# Reshaping a minibinder against Dester_0017

The target was the UPF0235 protein Dester_0017 from Desulfurobacterium: MLQVKKKGEAIEIEVKVQPKASRNKIEKVEEGRLKIKVTVPPEGGKANQKIIELLSKALKVPKRDIDIVKGETSRIKVVRIEGVTLANLQEKLGVKVVKIS

The starting design was a 67-residue minibinder: FYEEVRRELKIAIANGTSREGAYEIVYELFYRRNGGRDASEESDRMLDRAYDIADRAYDRAERRRRQ

Predicted starting complex, target first:
């Protein structure tokens, strides 16, 4: 199940990134984290930009409402998203979610 | 392949290579072993596992440096 933290009006999720993967895709949940494949290299913020783009499209949330708040240089990242409910996450990502805080 | 990855990561850590630099090394080893970038799920899993090996190695090295 995707682990979700509520932070005021926003939510936080953990993402595990595979850079230079064969395709750009939001995958399944692994160990409470959303697995995301990106074709871009990890450095220079390129993976971060692609993650935001993929999440924006999937959740129908403006890119400006999605931020990487921890793990900028790590494959495990904390992503803050405004304007989305737990129900929206489940429906749009096709995953089961659990609020952990 | 994974033995080669572990050996190269040991060298990278000893040389002070950054974690992101290690991901580049891992990808280069993977690319050379596969003869390019194929689109199979198996090759993606192989690459992902190699990245996991890098993460574990760097996590361990960071713990030792904080001693």
């Amino acid at each position: 199940m995707l682990q979700v933290k509520k932070k005021g009006e926003a939510i936080e999720i953990e993402v595990k990134v595979q850079p230079k993967a064969s395709r750009n895709k939001i995958e399944k949940v692994e160990e409470g984290r959303l697995k995301i494949k990106v074709t871009v290299p990890p450095e220079g913020g390129k993976a971060n930009q692609k993650i935001i783009e993929l999440l924006s499209k999937a959740l129908k949330v403006p890119k400006r409402d999605i931020d990487i708040v921890k793990g900028e240089t790590s494959r495990i990242k904390v992503v803050r998203i405004e304007g989305v409910t737990l129900a929206n996450l489940q429906e749009k990502l096709g995953v089961k979610v659990v609020k952990i805080s | 392949f994974y033995e080669e990855v572990r050996r190269e990561l040991k060298i990278a850590i000893a040389n002070g290579t950054s974690r992101e630099g290690a991901y580049e090394i891992v990808y280069e080893l993977f690319y050379r072993r596969n003869g390019g970038r194929d689109a199979s799920e198996e090759s993606d899993r192989m690459l992902d596992r190699a990245y996991d090996i890098a993460d574990r190695a760097y996590d361990r090295a960071e713990r030792r440096r904080r001693q």

The target's site was rich in positive charge, with Lys16, Lys35 and Lys37 on strands and Lys20, Arg23 and Arg75 in loops. The binder's third helix faced it with a row of acidic side chains, while the second helix lay against the target's Lys20, Pro42, Glu43, Thr73 and Arg75.

Nothing here was made or tested in a laboratory; structures and binding effects alike were computed. Each step put mutations into the best design so far, which we call the baseline.

## Lysine in place of Glu20, tyrosine in place of Asp38

This first pair was predicted to weaken binding and was dropped. The binder's Lys20 kept the glutamate's packing against the target's Glu43 and Thr73, and added a hydrogen bond to the Pro42 backbone. In the binder's loop, however, Tyr38 found no steady partner and Arg37 slipped off target Ser22, which may have outweighed that gain.

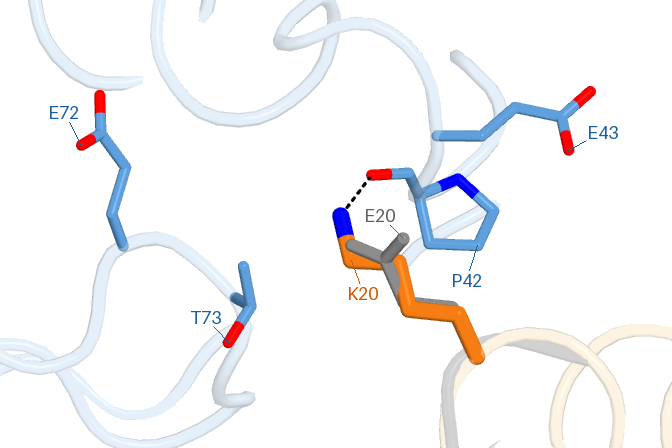
Lysine in place of Glu20 near target Pro42, Glu43 and Thr73, with the old side chain gray, the new one orange and target residues blue. Dashes in these pictures mark polar contacts in a single prediction; only those that persist from model to model count as bonds in the text.

## Leucine in place of Ala39, serine in place of Glu41

Predicted binding weakened here, so the baseline stayed. Glu41, on the third helix, had formed salt bridges with target Arg23 and Lys37, which a short, neutral serine could not replace. Leucine in the loop packed against target Ala21 and Ser22 but lost the alanine's backbone hydrogen bond to Arg23.

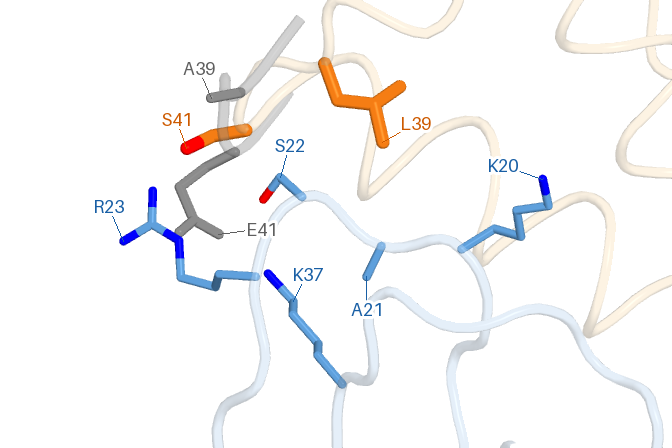
Leucine in place of Ala39 and serine in place of Glu41, near target Ser22, Arg23 and Lys37.

## Aspartate in place of Glu24, phenylalanine in place of Tyr27

These second-helix mutations left predicted binding about the same and were not kept. Aspartate still put negative charge beside target Glu43. Phenylalanine rested on target Lys20 as tyrosine had, suggesting that the hydroxyl contributed little in this design.

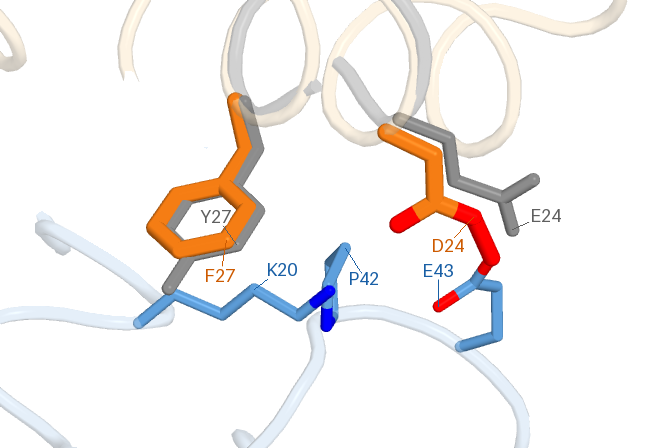
Aspartate in place of Glu24 and phenylalanine in place of Tyr27, near target Lys20 and Glu43.

## Valine in place of Ala39, phenylalanine in place of Leu47

Together these were predicted to weaken binding greatly, leaving no reliable model of the complex. Ala39 had bonded to target Arg23 through its backbone, while Leu47 only grazed target Gln18, Pro19 and Lys20. The bulkier replacements may have crowded this region.

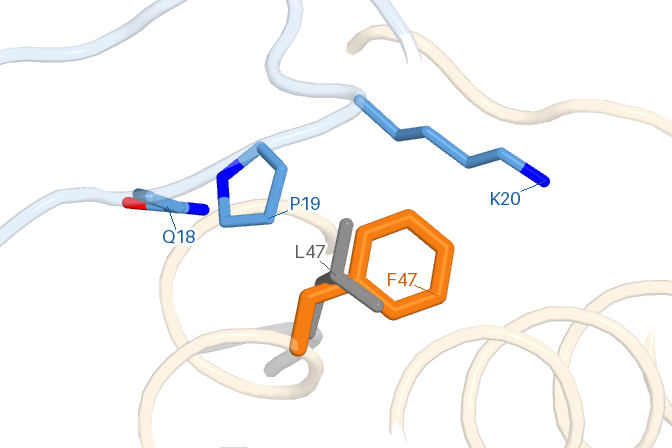
Phenylalanine in place of Leu47, near target Gln18, Pro19 and Lys20.

## Glutamine in place of Arg37, glutamate in place of Asp48 and Arg63, isoleucine in place of Tyr51

The prediction was for far weaker binding, with the binder's placement uncertain. Arg37 had hydrogen-bonded to the target's Lys20 backbone, Asp48 had paired with target Lys35 and Arg75, and Arg63 had no steady contact. Tyr51 had covered target Gln18, Pro19 and Arg75, so losing its ring was one plausible cause among several.

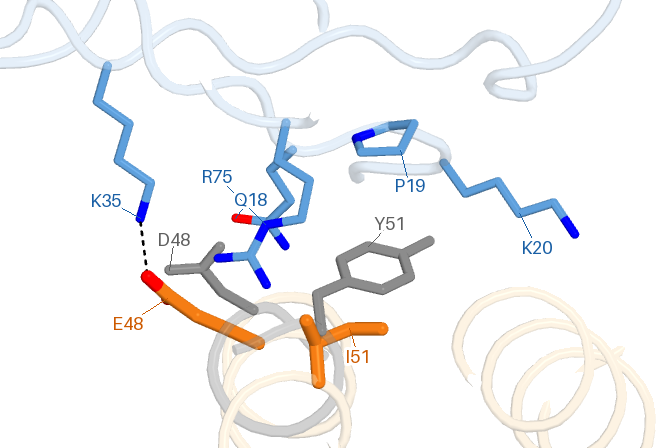
Glutamate in place of Asp48 and isoleucine in place of Tyr51, near target Gln18, Pro19, Lys35 and Arg75.

## Tryptophan in place of Tyr23, arginine in place of Glu24

This pair was predicted to strengthen binding and became the baseline. The larger ring kept its contacts with target Pro42 and Arg75 and also reached Ser74. Arginine hardly touched target Glu43, but it removed a negative charge from beside that acid. Either mutation could have supplied the gain.

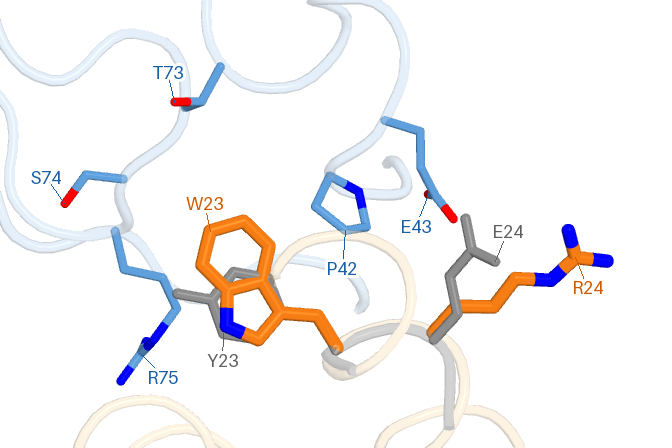
Tryptophan in place of Tyr23 and arginine in place of Glu24, near target Pro42, Glu43, Ser74 and Arg75.

## Arginine in place of Glu20, threonine in place of Ser40

Binding was predicted to weaken sharply, and both were discarded. Arginine packed against target Thr73, which glutamate had only brushed in this baseline, while the loop threonine, like serine, scarcely met target Ser22. These contacts did not explain the loss.

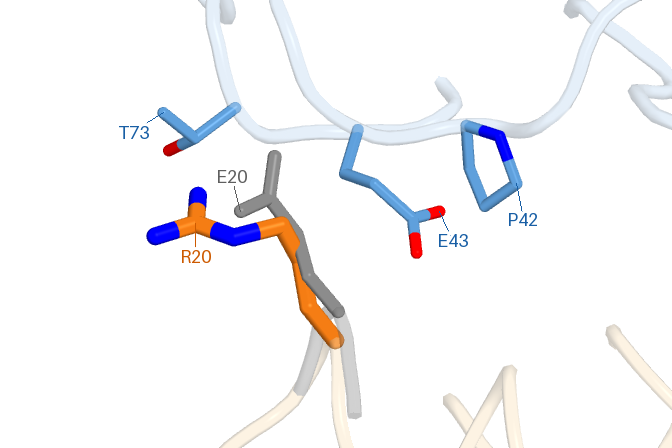
Arginine in place of Glu20, near target Pro42, Glu43 and Thr73.

## Asparagine in place of Glu20, leucine in place of Ala39, glutamine in place of Asp48 and Asp55

With these four, predicted binding weakened greatly and no dependable pose emerged. Glu20 and Ala39 had been marginal contacts, but both aspartates had paired with target Arg75, and Asp48 also with Lys35. Neutral amides cannot form salt bridges, which probably mattered on so basic a surface.

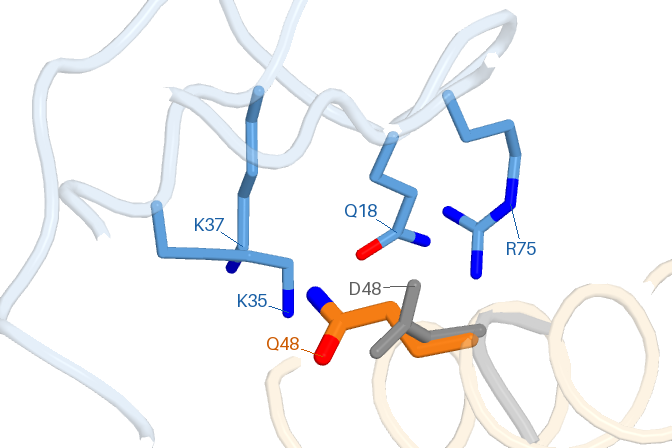
Glutamine in place of Asp48, overlaid on the baseline pose near target Gln18, Lys35 and Arg75.

## Aspartate in place of Glu41, asparagine in place of Asp55

Though conservative, these mutations were predicted to weaken binding severely, and the complex could not be modelled with confidence. Shortening Glu41 may have pulled its charge away from target Lys37, while asparagine removed the charge that had paired Asp55 with target Arg75.

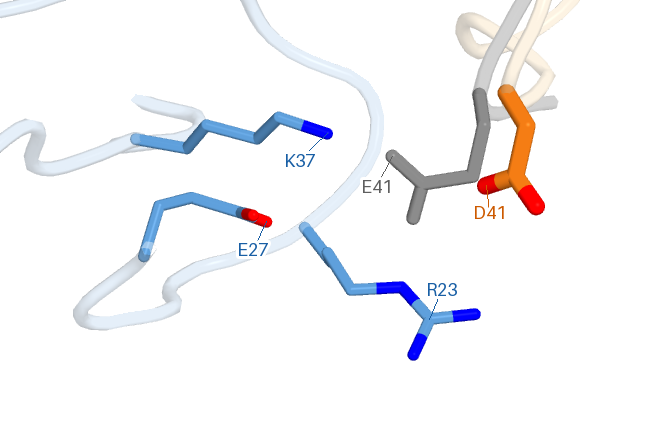
Aspartate in place of Glu41, overlaid on the baseline pose near target Arg23, Glu27 and Lys37.

## Tyrosine in place of Trp23, threonine in place of Ser40 and Ser43, glutamate in place of Asp48

Predicted binding strengthened, and all four were carried forward. The restored tyrosine kept tryptophan's packing and added a hydrogen bond to the target's Arg75 backbone. Glu48 retained the salt bridge to target Lys35 but not Arg75, and the threonines made little or no contact. The binder's Asp38 also gained a salt bridge to target Lys20. No single mutation could be credited.

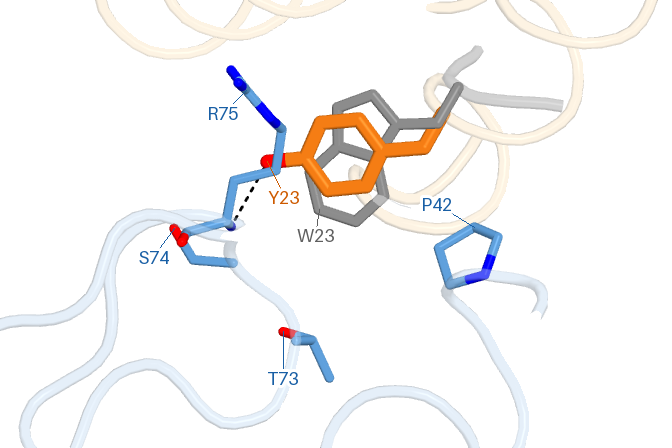
Tyrosine in place of Trp23, near target Pro42, Ser74 and Arg75.

## Lysine in place of Tyr23, alanine in place of Asp52

Much weaker binding was predicted, with no trustworthy pose. Lysine replaced a ring lying against target Arg75 with a like charge, and alanine could not keep Asp52's salt bridges to target Lys16 and Arg75. Both plausibly undermined the hold on that arginine.

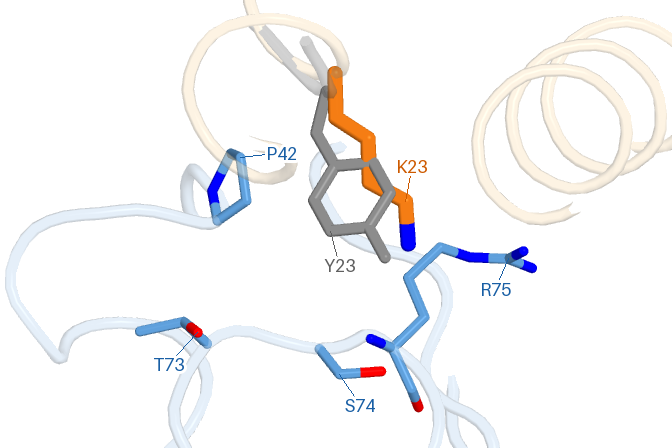
Lysine in place of Tyr23, overlaid on the baseline pose near target Pro42, Ser74 and Arg75.

## Proline in place of Glu20, glutamine in place of Asp55

This step was predicted to weaken binding substantially. Proline still packed against target Glu43 and Thr73, but it may have strained the second helix, where Tyr23 lost its hydrogen bond to target Arg75. Glutamine merely skimmed that arginine, where Asp55 had made a salt bridge.

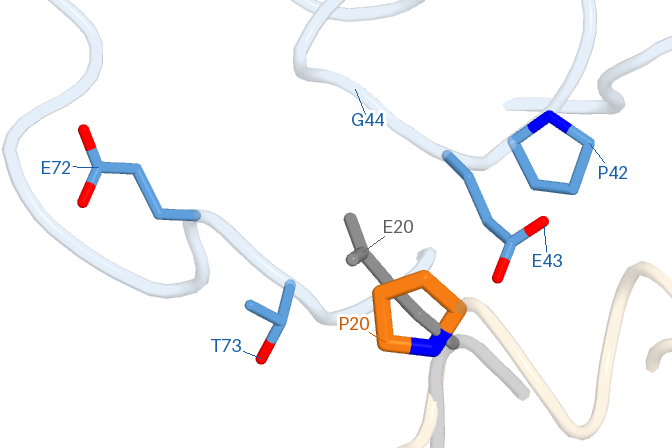
Proline in place of Glu20, near target Pro42, Glu43 and Thr73.

## Leucine in place of Phe30, proline in place of Asp38

The pair strengthened predicted binding and entered the baseline. Neither new residue touched the target steadily, and Asp38's salt bridge to target Lys20 disappeared. Yet the binder's Tyr27 now packed against target Pro41 and Pro42 and hydrogen-bonded to Glu43. The benefit was probably indirect, perhaps from a stiffer loop or a resettled second helix.

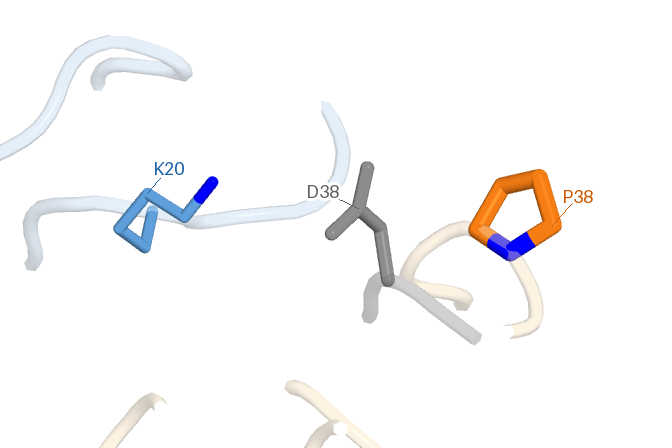
Proline in place of Asp38, near target Lys20.

## Threonine in place of Arg19, phenylalanine in place of Tyr51

These were predicted to weaken binding and were set aside. Position 19, on the second helix, was peripheral before and after. Phenylalanine preserved tyrosine's packing but lacked the hydroxyl to bond with the target's Pro19 backbone, a likely cost. The binder's Tyr23 also lost its hydrogen bond to target Arg75.

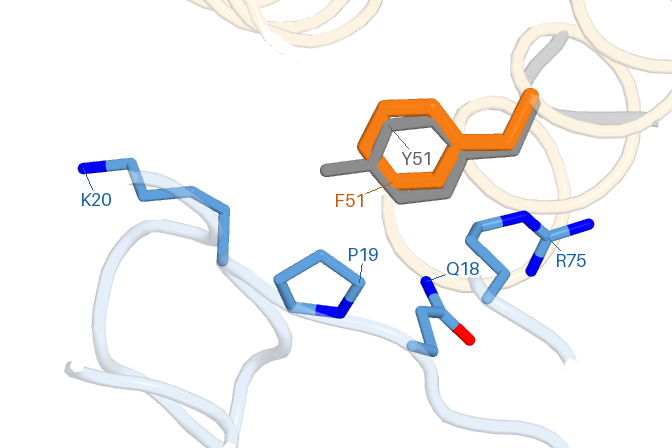
Phenylalanine in place of Tyr51, near target Gln18, Pro19 and Arg75.

## Glutamate in place of Asp44, proline in place of Tyr51

Predicted binding weakened drastically, and no convincing pose remained. Asp44 had hydrogen-bonded to target Gln18 and Ser22 and paired with Lys37, a network that a longer side chain might not fit. Proline removed Tyr51's ring and could also have kinked the third helix.

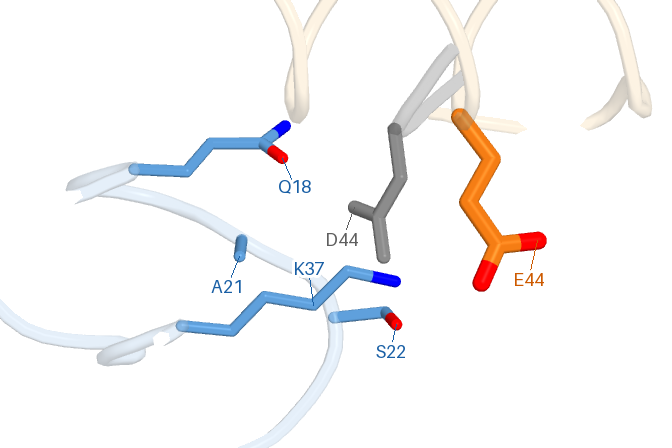
Glutamate in place of Asp44, overlaid on the baseline pose near target Gln18, Ser22 and Lys37.

## Aspartate in place of Glu20, isoleucine in place of Arg24, asparagine in place of Ala39, serine in place of Glu48

The combination was predicted to weaken binding greatly. In this baseline Glu48 had paired with target Lys16, Lys35 and Arg75, and Arg24 with target Glu43; serine and isoleucine gave up all these salt bridges. Aspartate's shift onto target Pro42 and asparagine's new hydrogen bond to the target's Lys20 backbone apparently did not compensate.

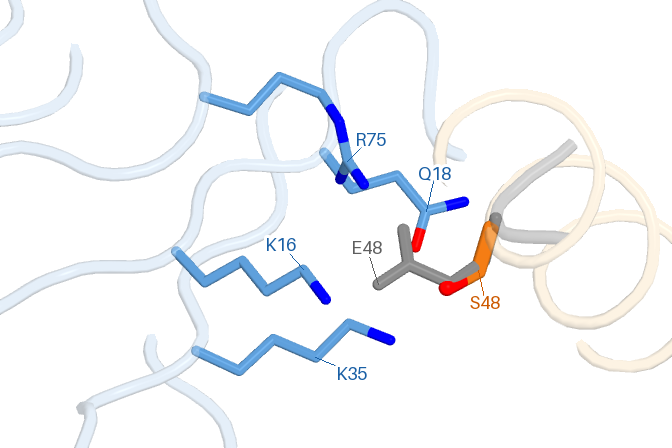
Serine in place of Glu48, near target Lys16, Gln18, Lys35 and Arg75.

## Valine in place of Ala39, tryptophan in place of Tyr51

Far weaker binding was predicted, and the binder had no well-defined placement. Tryptophan could not reproduce tyrosine's hydroxyl bond to target Pro19 and may have been too large. Valine added bulk where alanine had sat against target Ser22.

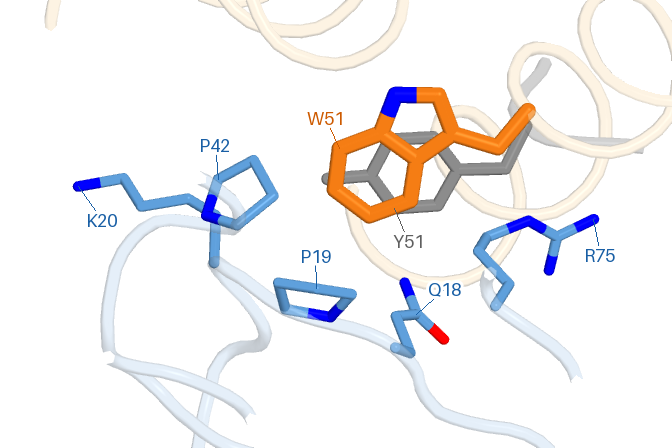
Tryptophan in place of Tyr51, near target Gln18, Pro19 and Arg75.

## Alanine in place of Glu20, glutamine in place of Glu41

These mutations were predicted to weaken binding by a wide margin and were not kept. Alanine lost the packing against target Thr73 and hardly reached Glu43. Glutamine had glutamate's length but lost its salt bridges to target Arg23 and Lys37, suggesting that charge mattered here.

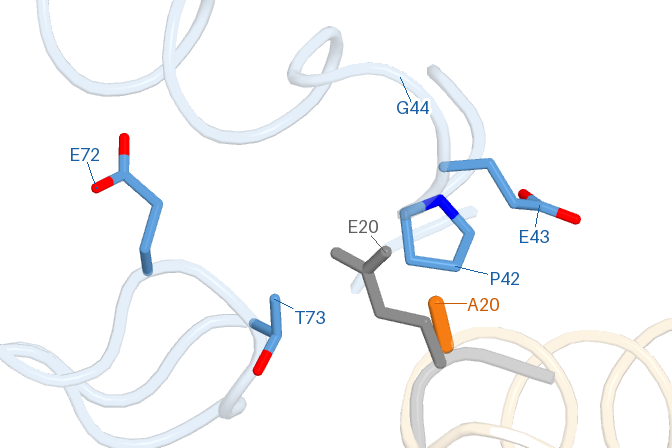
Alanine in place of Glu20, near target Glu43 and Thr73.

## The resulting design and what the target wanted

The best design overall was the baseline reached with Leu30 and Pro38: FYEEVRRELKIAIANGTSREGAYRIVYELLYRRNGGRPATEETDRMLERAYDIADRAYDRAERRRRQ

It differed from the start by Arg24, Leu30, Pro38, Thr40, Thr43 and Glu48, and was predicted to bind far more strongly, through a confidently modelled interface.

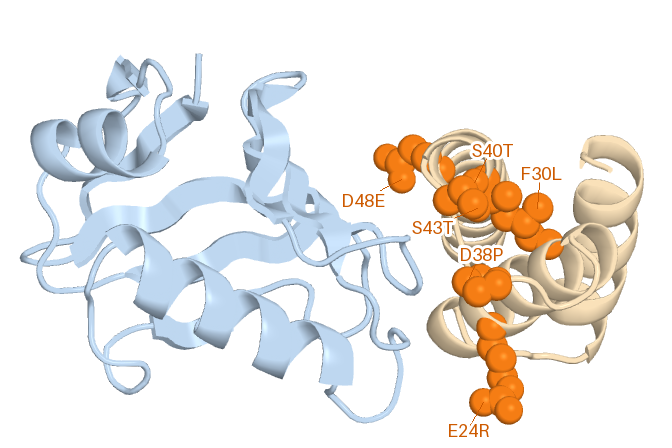
The final complex, with the target pale blue, the binder pale orange and side chains that differ from the start as orange spheres.

Because mutations always came in groups, each positional lesson was an inference. The predictions favored acids at binder positions 41, 44, 48, 52 and 55, facing the target's lysines and arginines. Glutamate suited 41, aspartate suited 44, and either served at 48. Every step that neutralized one of these acids lost ground.

They also favored tyrosine at 51, for its ring and its bond to the target backbone, and an aromatic residue at 23, against target Pro42 and Arg75. Near target Glu43, the best design placed arginine at 24 and tyrosine at 27. Glutamate at 20 and alanine at 39 were never replaced in a winning step. The predictions argued against added bulk at 39, proline within the contacting helices, and any loss of negative charge along the third helix's binding face.